The starting design is a nanobody modelled against an IraD/Gp25-like domain-containing protein from Persephonella hydrogeniphila, possibly just one domain of it. Every structure and outcome here is computed rather than measured.

Target: MMLKTEFQNLLEDINQSIDVILFTRKGEKIFEPEFGCGIWELLDRGIEQVPVLIASVYDALNKWEKRIRVDKVKINSFEPNTGQVSIEIYYTMRNNNERGIYRGNLS

Starting nanobody: QVQLVESGGGVVQTGDSLMLSCTVSGHVFSISISGWFRQTPRKQREFVAAILRSGLVEIYGNSVKGRFTVSRDNAKNMVYLRMNSLKPEDTAVYFCAVFQLSGSFASRKVISTYWGQGTQVTVSS

Backbone model:
Amino acid sequence: MMLKTEFQNLLEDINQSIDVILFTRKGEKIFEPEFGCGIWELLDRGIEQVPVLIASVYDALNKWEKRIRVDKVKINSFEPNTGQVSIEIYYTMRNNNERGIYRGNLS
Amino acid sequence: QVQLVESGGGVVQTGDSLMLSCTVSGHVFSISISGWFRQTPRKQREFVAAILRSGLVEIYGNSVKGRFTVSRDNAKNMVYLRMNSLKPEDTAVYFCAVFQLSGSFASRKVISTYWGQGTQVTVSS
Repeated sequence: MMLKTEFQNLLEDINQSIDVILFTRKGEKIFEPEFGCGIWELLDRGIEQVPVLIASVYDALNKWEKRIRVDKVKINSFEPNTGQVSIEIYYTMRNNNERGIYRGNLS
Repeated sequence: QVQLVESGGGVVQTGDSLMLSCTVSGHVFSISISGWFRQTPRKQREFVAAILRSGLVEIYGNSVKGRFTVSRDNAKNMVYLRMNSLKPEDTAVYFCAVFQLSGSFASRKVISTYWGQGTQVTVSS
């Protein structure tokens, strides 16, 4: 019998959590309205809001996913008018210092 | 006050690489974003790339995806844009910018913005 390792379960859970954090608009969870990412509130704004976009992704992860240290975030494409975003997040798990990578696309 | 001076622009051929530099002087907040924008006579200023002061977060405009890399050297107070696989449509005046941000997680706002003078990049066919 082969059991899924505790590490593999943790990695999958963290990546699912990151995905939910980034793809949930604030206010979408009725009983937890501050949960989520502020990126959705910025998508229809002008290009001058790009700096706040960067900060919003970092802030959301730091607030809602405490099990990791974020090592690097790369937003590989961003079109302000359409809100299309391709994101890679490199992180280190705080409990065991192992590294993980999240990849996602918003549209 | 923050002062920005771009350098490294010039005339290059399609397919070439070029690196732009931005010297940042003055007091910059620990929470700040440095970025590159470009302007042609016929269009609004277009976002190119930006990087958090810590270097941890980079973002790229869709038109430059995979071709450009933003970086910084805080010891030298420099921000860089490496441009590879240049195309004629990359021809523009490139501006360095610094955005200083306020405060708390729930209420990030840009409280000051600084722009450089711009450097011309021309990509010949």

Numbering is sequential along each chain, not by an antibody scheme. The binder's CDR2 loop and adjoining framework pair backbone to backbone with the target's Val73, Ile75 and Phe78. CDR1, CDR2 and CDR3 side chains cover the target helix bearing Pro51, Ile54 and Tyr58. Salt bridges join binder Glu58 to target Lys72, and binder Arg108 to target Asp59.

Each round changes binder residues in the working design, the best so far, and is compared with it.

## Round 1

True or false: with threonine in place of Ala50, isoleucine in place of Phe99 and valine in place of Leu101, predicted binding weakens.

Result: True, greatly.

Phe99 in CDR3 rests on target Pro51, while Ala50 and Leu101 only graze the helix. The variant has no reliable pose, so the cause is unclear.

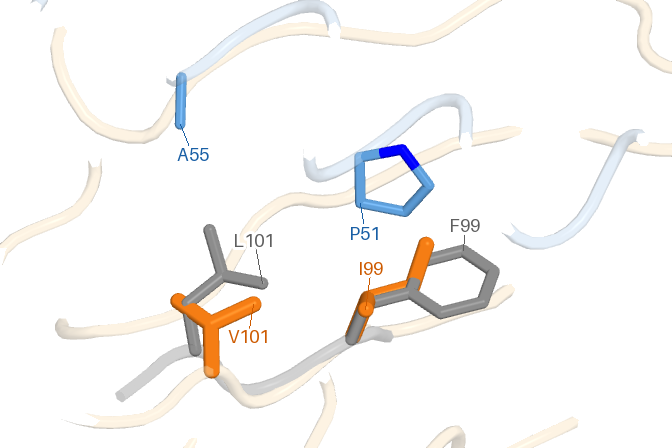
Ile99 and Val101 overlaid on the earlier pose near target Pro51 and Ala55, with old side chains gray, new ones orange and target residues blue. The close-ups each come from a single predicted structure, whose polar contacts are dashed; the text counts only contacts that most of the models share.

## Round 2

Can you tell whether valine in place of Leu56, tyrosine in place of Phe99 and serine in place of Phe105 improve or spoil predicted binding?

Result: They spoil it.

The original residues touch target Tyr58, Pro51 and Asp59, respectively. Smaller side chains at 56 and 105 may sacrifice packing, but no dependable pose confirms this.

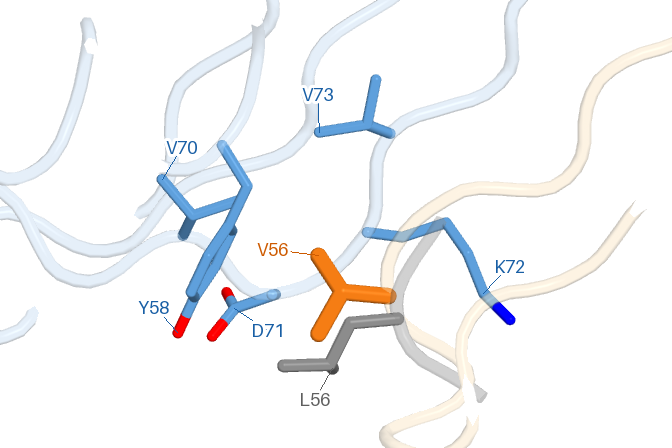
Valine replacing Leu56, overlaid on the earlier pose near target Tyr58 and Lys72.

## Round 3

Does threonine in place of Gly55 reduce predicted affinity?

Result: Yes, sharply.

The backbone of this CDR2 glycine hydrogen-bonds to target Lys72. Glycine permits bends that other residues resist, and the loop may need one, though the variant's pose is uncertain.

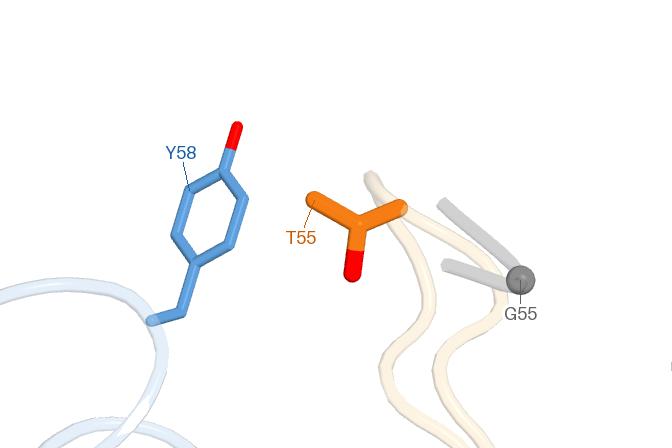
Threonine replacing Gly55, overlaid on the earlier pose near target Tyr58.

## Round 4

Is a variant with isoleucine in place of Val57, arginine in place of Glu58 and asparagine in place of Phe99 predicted to bind better?

Result: No, far worse.

In CDR2, Val57 nestles against target Ile54, Tyr58 and Val73. Arginine next door would put a positive charge by target Lys72, a plausible penalty, but there are three changes and no trustworthy pose.

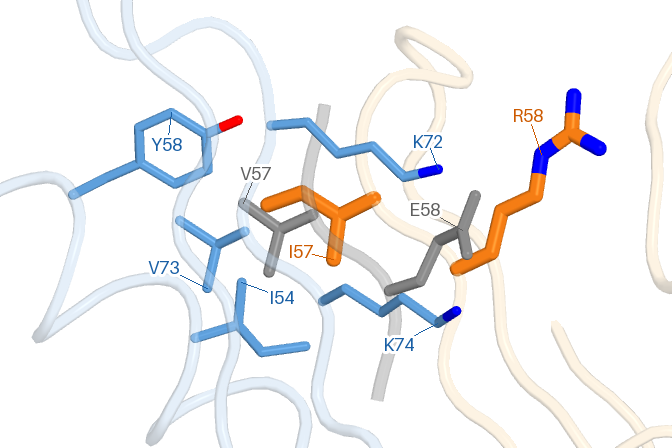
Ile57 and Arg58 near target Ile54, Tyr58 and Lys72.

## Round 5

True or false: isoleucine in place of Val57, tyrosine in place of Glu58 and leucine in place of Phe99 weaken predicted binding.

Result: True, by a wide margin.

Neutral tyrosine cannot make the salt bridge to target Lys72 either. The pose is again unresolved, and the other substitutions may contribute.

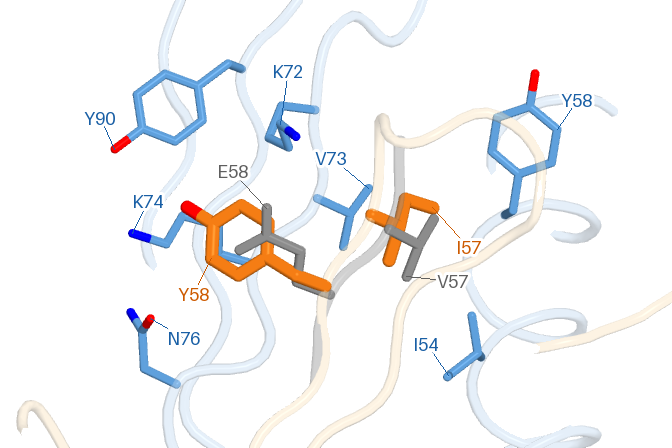
Ile57 and Tyr58 overlaid on the earlier pose near target Ile54, Lys72 and Lys74.

## Round 6

Would you expect valine in place of Gly55, alanine in place of Leu56 and tyrosine in place of Val110 to help or harm binding?

Result: They are predicted to harm it severely.

Glycine is lost again, the side chain against target Tyr58 shrinks, and a bulky ring replaces the CDR3 valine on target Pro51. No convincing pose emerges to separate these effects.

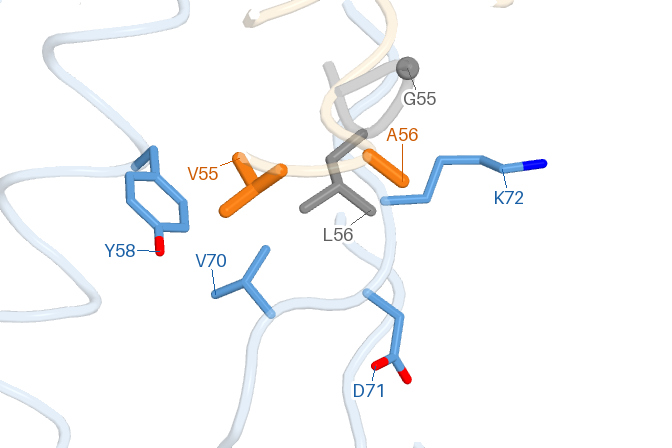
Val55 and Ala56 near target Tyr58 and Lys72.

## Round 7

Do valine in place of Ile33, isoleucine in place of Leu56 and isoleucine in place of Val110 reduce predicted affinity?

Result: No, they raise it.

Val33 in CDR1 still touches target Pro51 and Ile54. Ile56 keeps its predecessor's contacts and adds target Lys72, while Ile110 reaches target Val52 as well as Pro51. These small hydrophobic adjustments may improve the fit, and all three enter the working design.

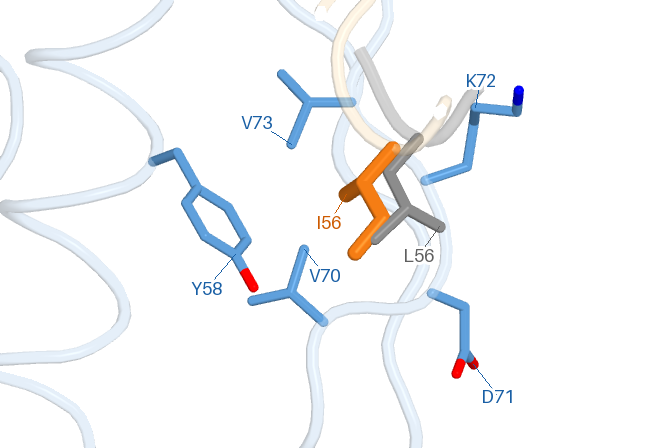
Isoleucine replacing Leu56 near target Tyr58, Lys72 and Val73.

## Round 8

Is binding predicted to improve with valine in place of Ile51, isoleucine in place of Phe99 and glycine in place of Arg108?

Result: No, it is much worse.

Ile51 only brushes target Ile54, but the other changes remove the ring on target Pro51 and the salt bridge to target Asp59. Either could matter, and the pose is too uncertain to tell.

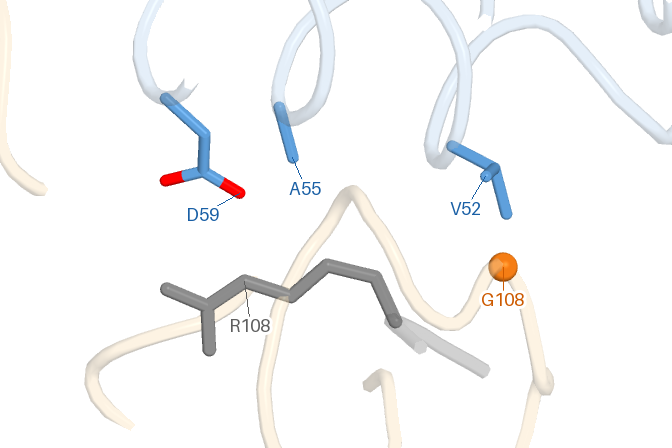
Glycine replacing Arg108, overlaid on the earlier pose near target Ala55 and Asp59.

## Round 9

True or false: valine in place of Ile56, glutamate in place of Val57 and tryptophan in place of Phe99 loosen predicted binding.

Result: True, considerably.

Trp99 still meets target Pro51, but positions 56 and 57 both lose target Tyr58. Binder Asn62 gains a hydrogen bond to target Glu79, while backbone bonds to target Phe78 disappear. Glutamate's charge probably suits its hydrophobic surroundings poorly.

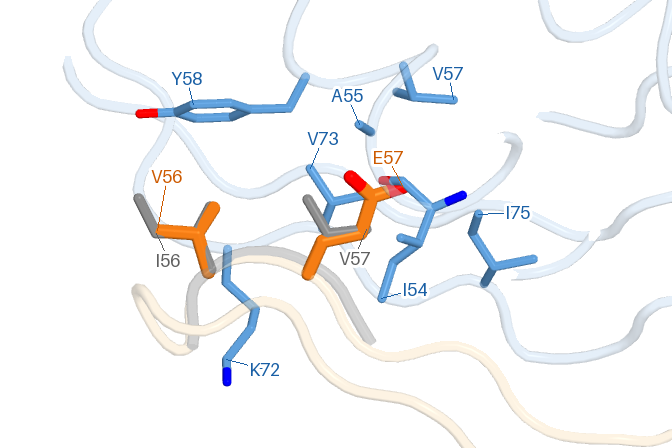
Val56 and Glu57 near target Ile54, Tyr58 and Val73.

## Round 10

Can you say whether alanine in place of Gly55, serine in place of Ile59 and lysine in place of Arg108 help or hurt predicted binding?

Result: They hurt it.

Lys108 preserves the salt bridge. Ala55 trades the hydrogen bond to target Lys72 for contact with target Tyr58. In CDR2, Ile59 lies against target Val50, Ile75 and Phe78, a hydrophobic patch that little serine hardly reaches. Backbone bonds to target Phe78 also go.

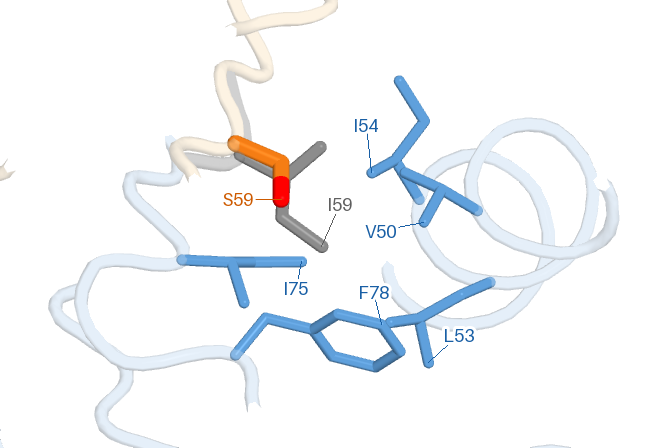
Serine replacing Ile59 near target Val50, Ile75 and Phe78.

## Round 11

Does asparagine in place of Ser54 lower predicted affinity?

Result: No, it raises it.

This CDR2 serine has no steady partner. The longer asparagine hydrogen-bonds to target Tyr58, apparently outweighing some lost packing between binder Glu58 and target Lys72. Asn54 is carried forward.

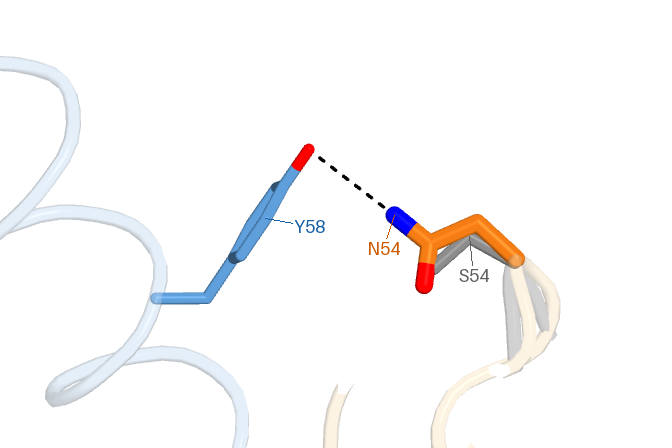
Asparagine replacing Ser54 beside target Tyr58.

## Round 12

Is the variant with serine in place of Ile110 the better predicted binder?

Result: No, it is far worse.

Serine loses hold of target Pro51 and Val52. Binder Leu101 and Arg108 also lose packing and Phe105 shifts, suggesting that a hydrophobic residue here helps seat CDR3.

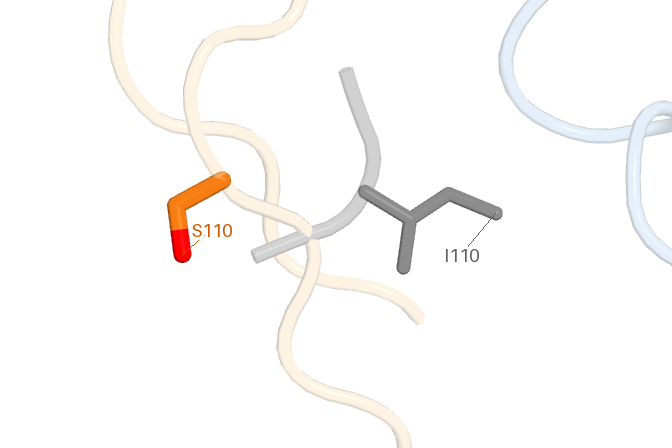
Serine replacing Ile110, with the old binder overlaid on the new pose and no target residue close enough to draw.

## Round 13

True or false: restoring isoleucine in place of Val33 weakens predicted binding.

Result: True.

Both residues touch target Pro51 and Ile54. Binder Glu58 regains packing on target Lys72, but binder Leu101 leaves target Pro51, so the extra carbon may crowd that spot.

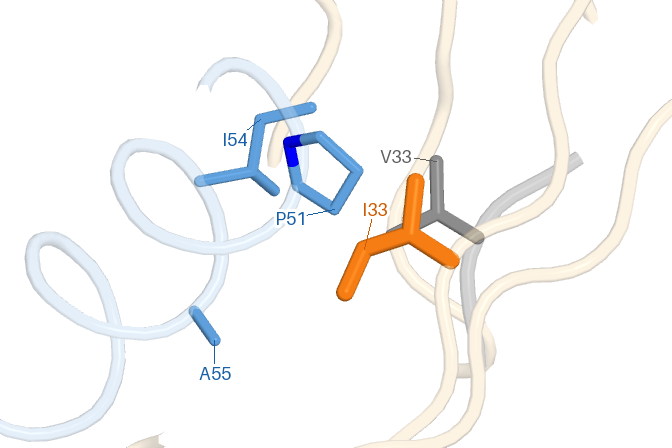
Isoleucine replacing Val33 near target Pro51 and Ile54.

## Round 14

Do you think tyrosine in place of Ile56, valine in place of Leu101 and isoleucine in place of Arg108 improve or spoil predicted binding?

Result: They spoil it badly.

Tyr56 loses target Val70 and Lys72, and Val101 scarcely reaches target Pro51. Ile108 touches target Val52 and Ala55 but cannot form a salt bridge. Binder Asn54's hydrogen bond also vanishes, and new packing elsewhere seems unable to compensate.

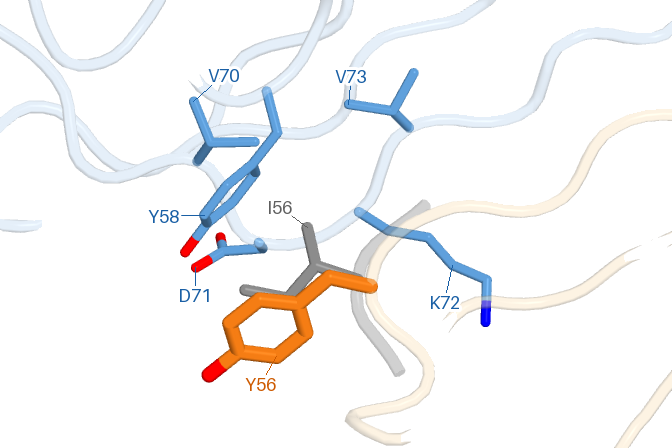
Tyrosine replacing Ile56 near target Tyr58, Val70 and Lys72.

## Round 15

Do isoleucine in place of Val28, tyrosine in place of Arg53 and leucine in place of Ala106 reduce predicted affinity?

Result: No, they increase it.

Positions 28 in CDR1 and 53 in CDR2 make no lasting target contact before or after. In CDR3, Leu106 settles against target Glu34, which alanine only skims, while binder Phe37 loses target Ile47. The new contact may help, though indirect effects remain possible. All three are kept.

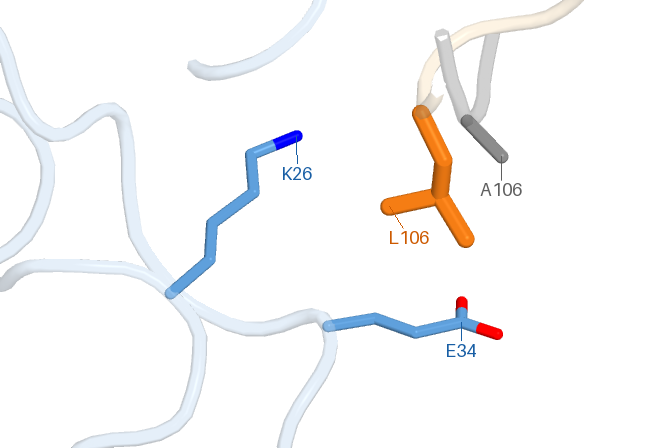
Leucine replacing Ala106 near target Lys26 and Glu34.

## Round 16

Are phenylalanine in place of Val57, valine in place of Leu101 and lysine in place of Arg108 predicted to make a better binder?

Result: No, a worse one.

Phe57 gains target Val57 and Ile75 but gives up target Tyr58. Val101 still touches target Pro51, and Lys108 keeps the salt bridge. The contacts do not clearly explain the decline.

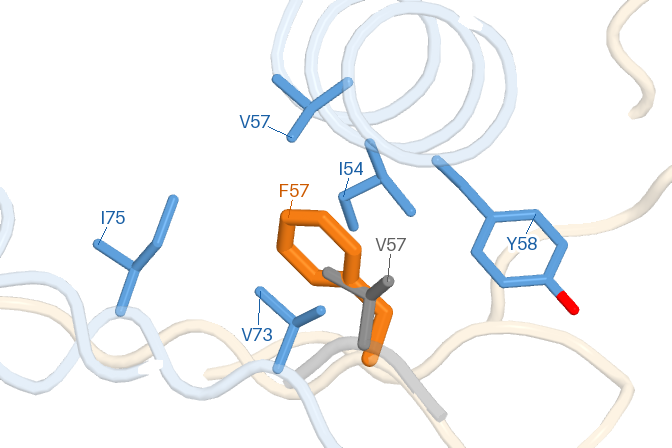
Phenylalanine replacing binder Val57 near target Ile54, Tyr58 and Ile75.

## Round 17

True or false: serine in place of Asn54 gives weaker predicted binding.

Result: True, much weaker.

This reversal removes the hydrogen bond to target Tyr58, reinforcing the inference that the bond matters.

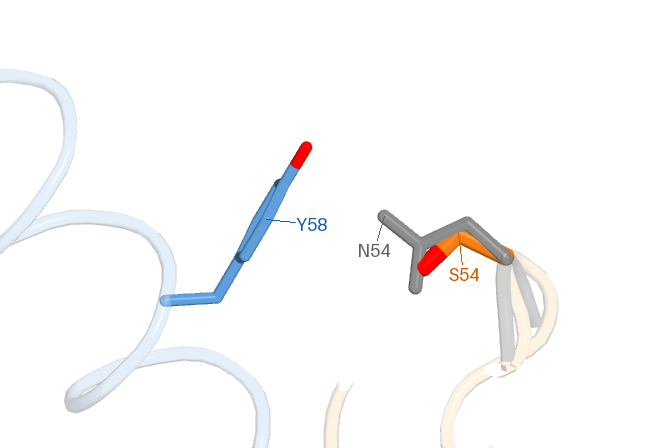
Serine replacing Asn54 beside target Tyr58.

## Round 18

Would valine in place of Asn54, valine in place of Leu101 and lysine in place of Leu106 improve or spoil predicted binding?

Result: They spoil it greatly.

Lys106 adds a salt bridge to target Glu34, and Val101 stays on target Pro51. Val54 touches target Tyr58 but cannot hydrogen-bond through its side chain, and binder Gly55 loses its bond to target Lys72. Those losses probably outweigh the new bridge.

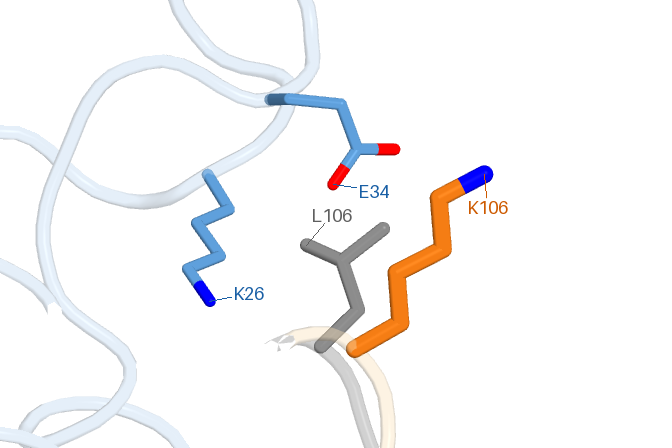
Lysine replacing Leu106 near target Lys26 and Glu34.

## The final design

The best design comes from round 15 and carries Ile28, Val33, Tyr53, Asn54, Ile56, Leu106 and Ile110. It is predicted to bind far better than the start, with moderate confidence in the interface.

Final nanobody: QVQLVESGGGVVQTGDSLMLSCTVSGHIFSISVSGWFRQTPRKQREFVAAILYNGIVEIYGNSVKGRFTVSRDNAKNMVYLRMNSLKPEDTAVYFCAVFQLSGSFLSRKIISTYWGQGTQVTVSS

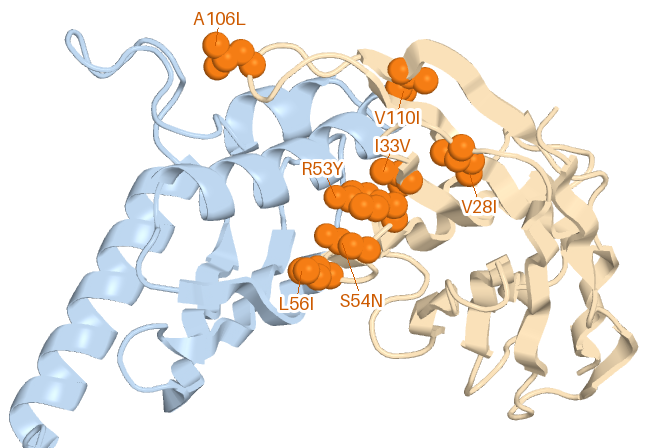
The final complex, with the target pale blue, the binder pale orange and side chains that differ from the start as orange spheres.

## What this target wants

The predictions favor backbone pairing along the target strand at Val73 and Ile75, with hydrophobic cover over the neighboring helix. Single substitutions give the clearest preferences in the binder: valine over isoleucine at 33, asparagine at 54 to hydrogen-bond with target Tyr58, glycine at 55, and hydrophobic isoleucine at 110 against target Pro51 and Val52.

Combined substitutions suggest, less firmly, branched hydrophobic residues at binder positions 56, 57, 59, 101 and 106, phenylalanine at 99, glutamate at 58 opposite target Lys72, and arginine at 108 opposite target Asp59.

The predictions argue against replacing binder Gly55, putting small polar or charged residues into the hydrophobic contacts, removing either salt bridge, or giving up the hydrogen bond to target Tyr58.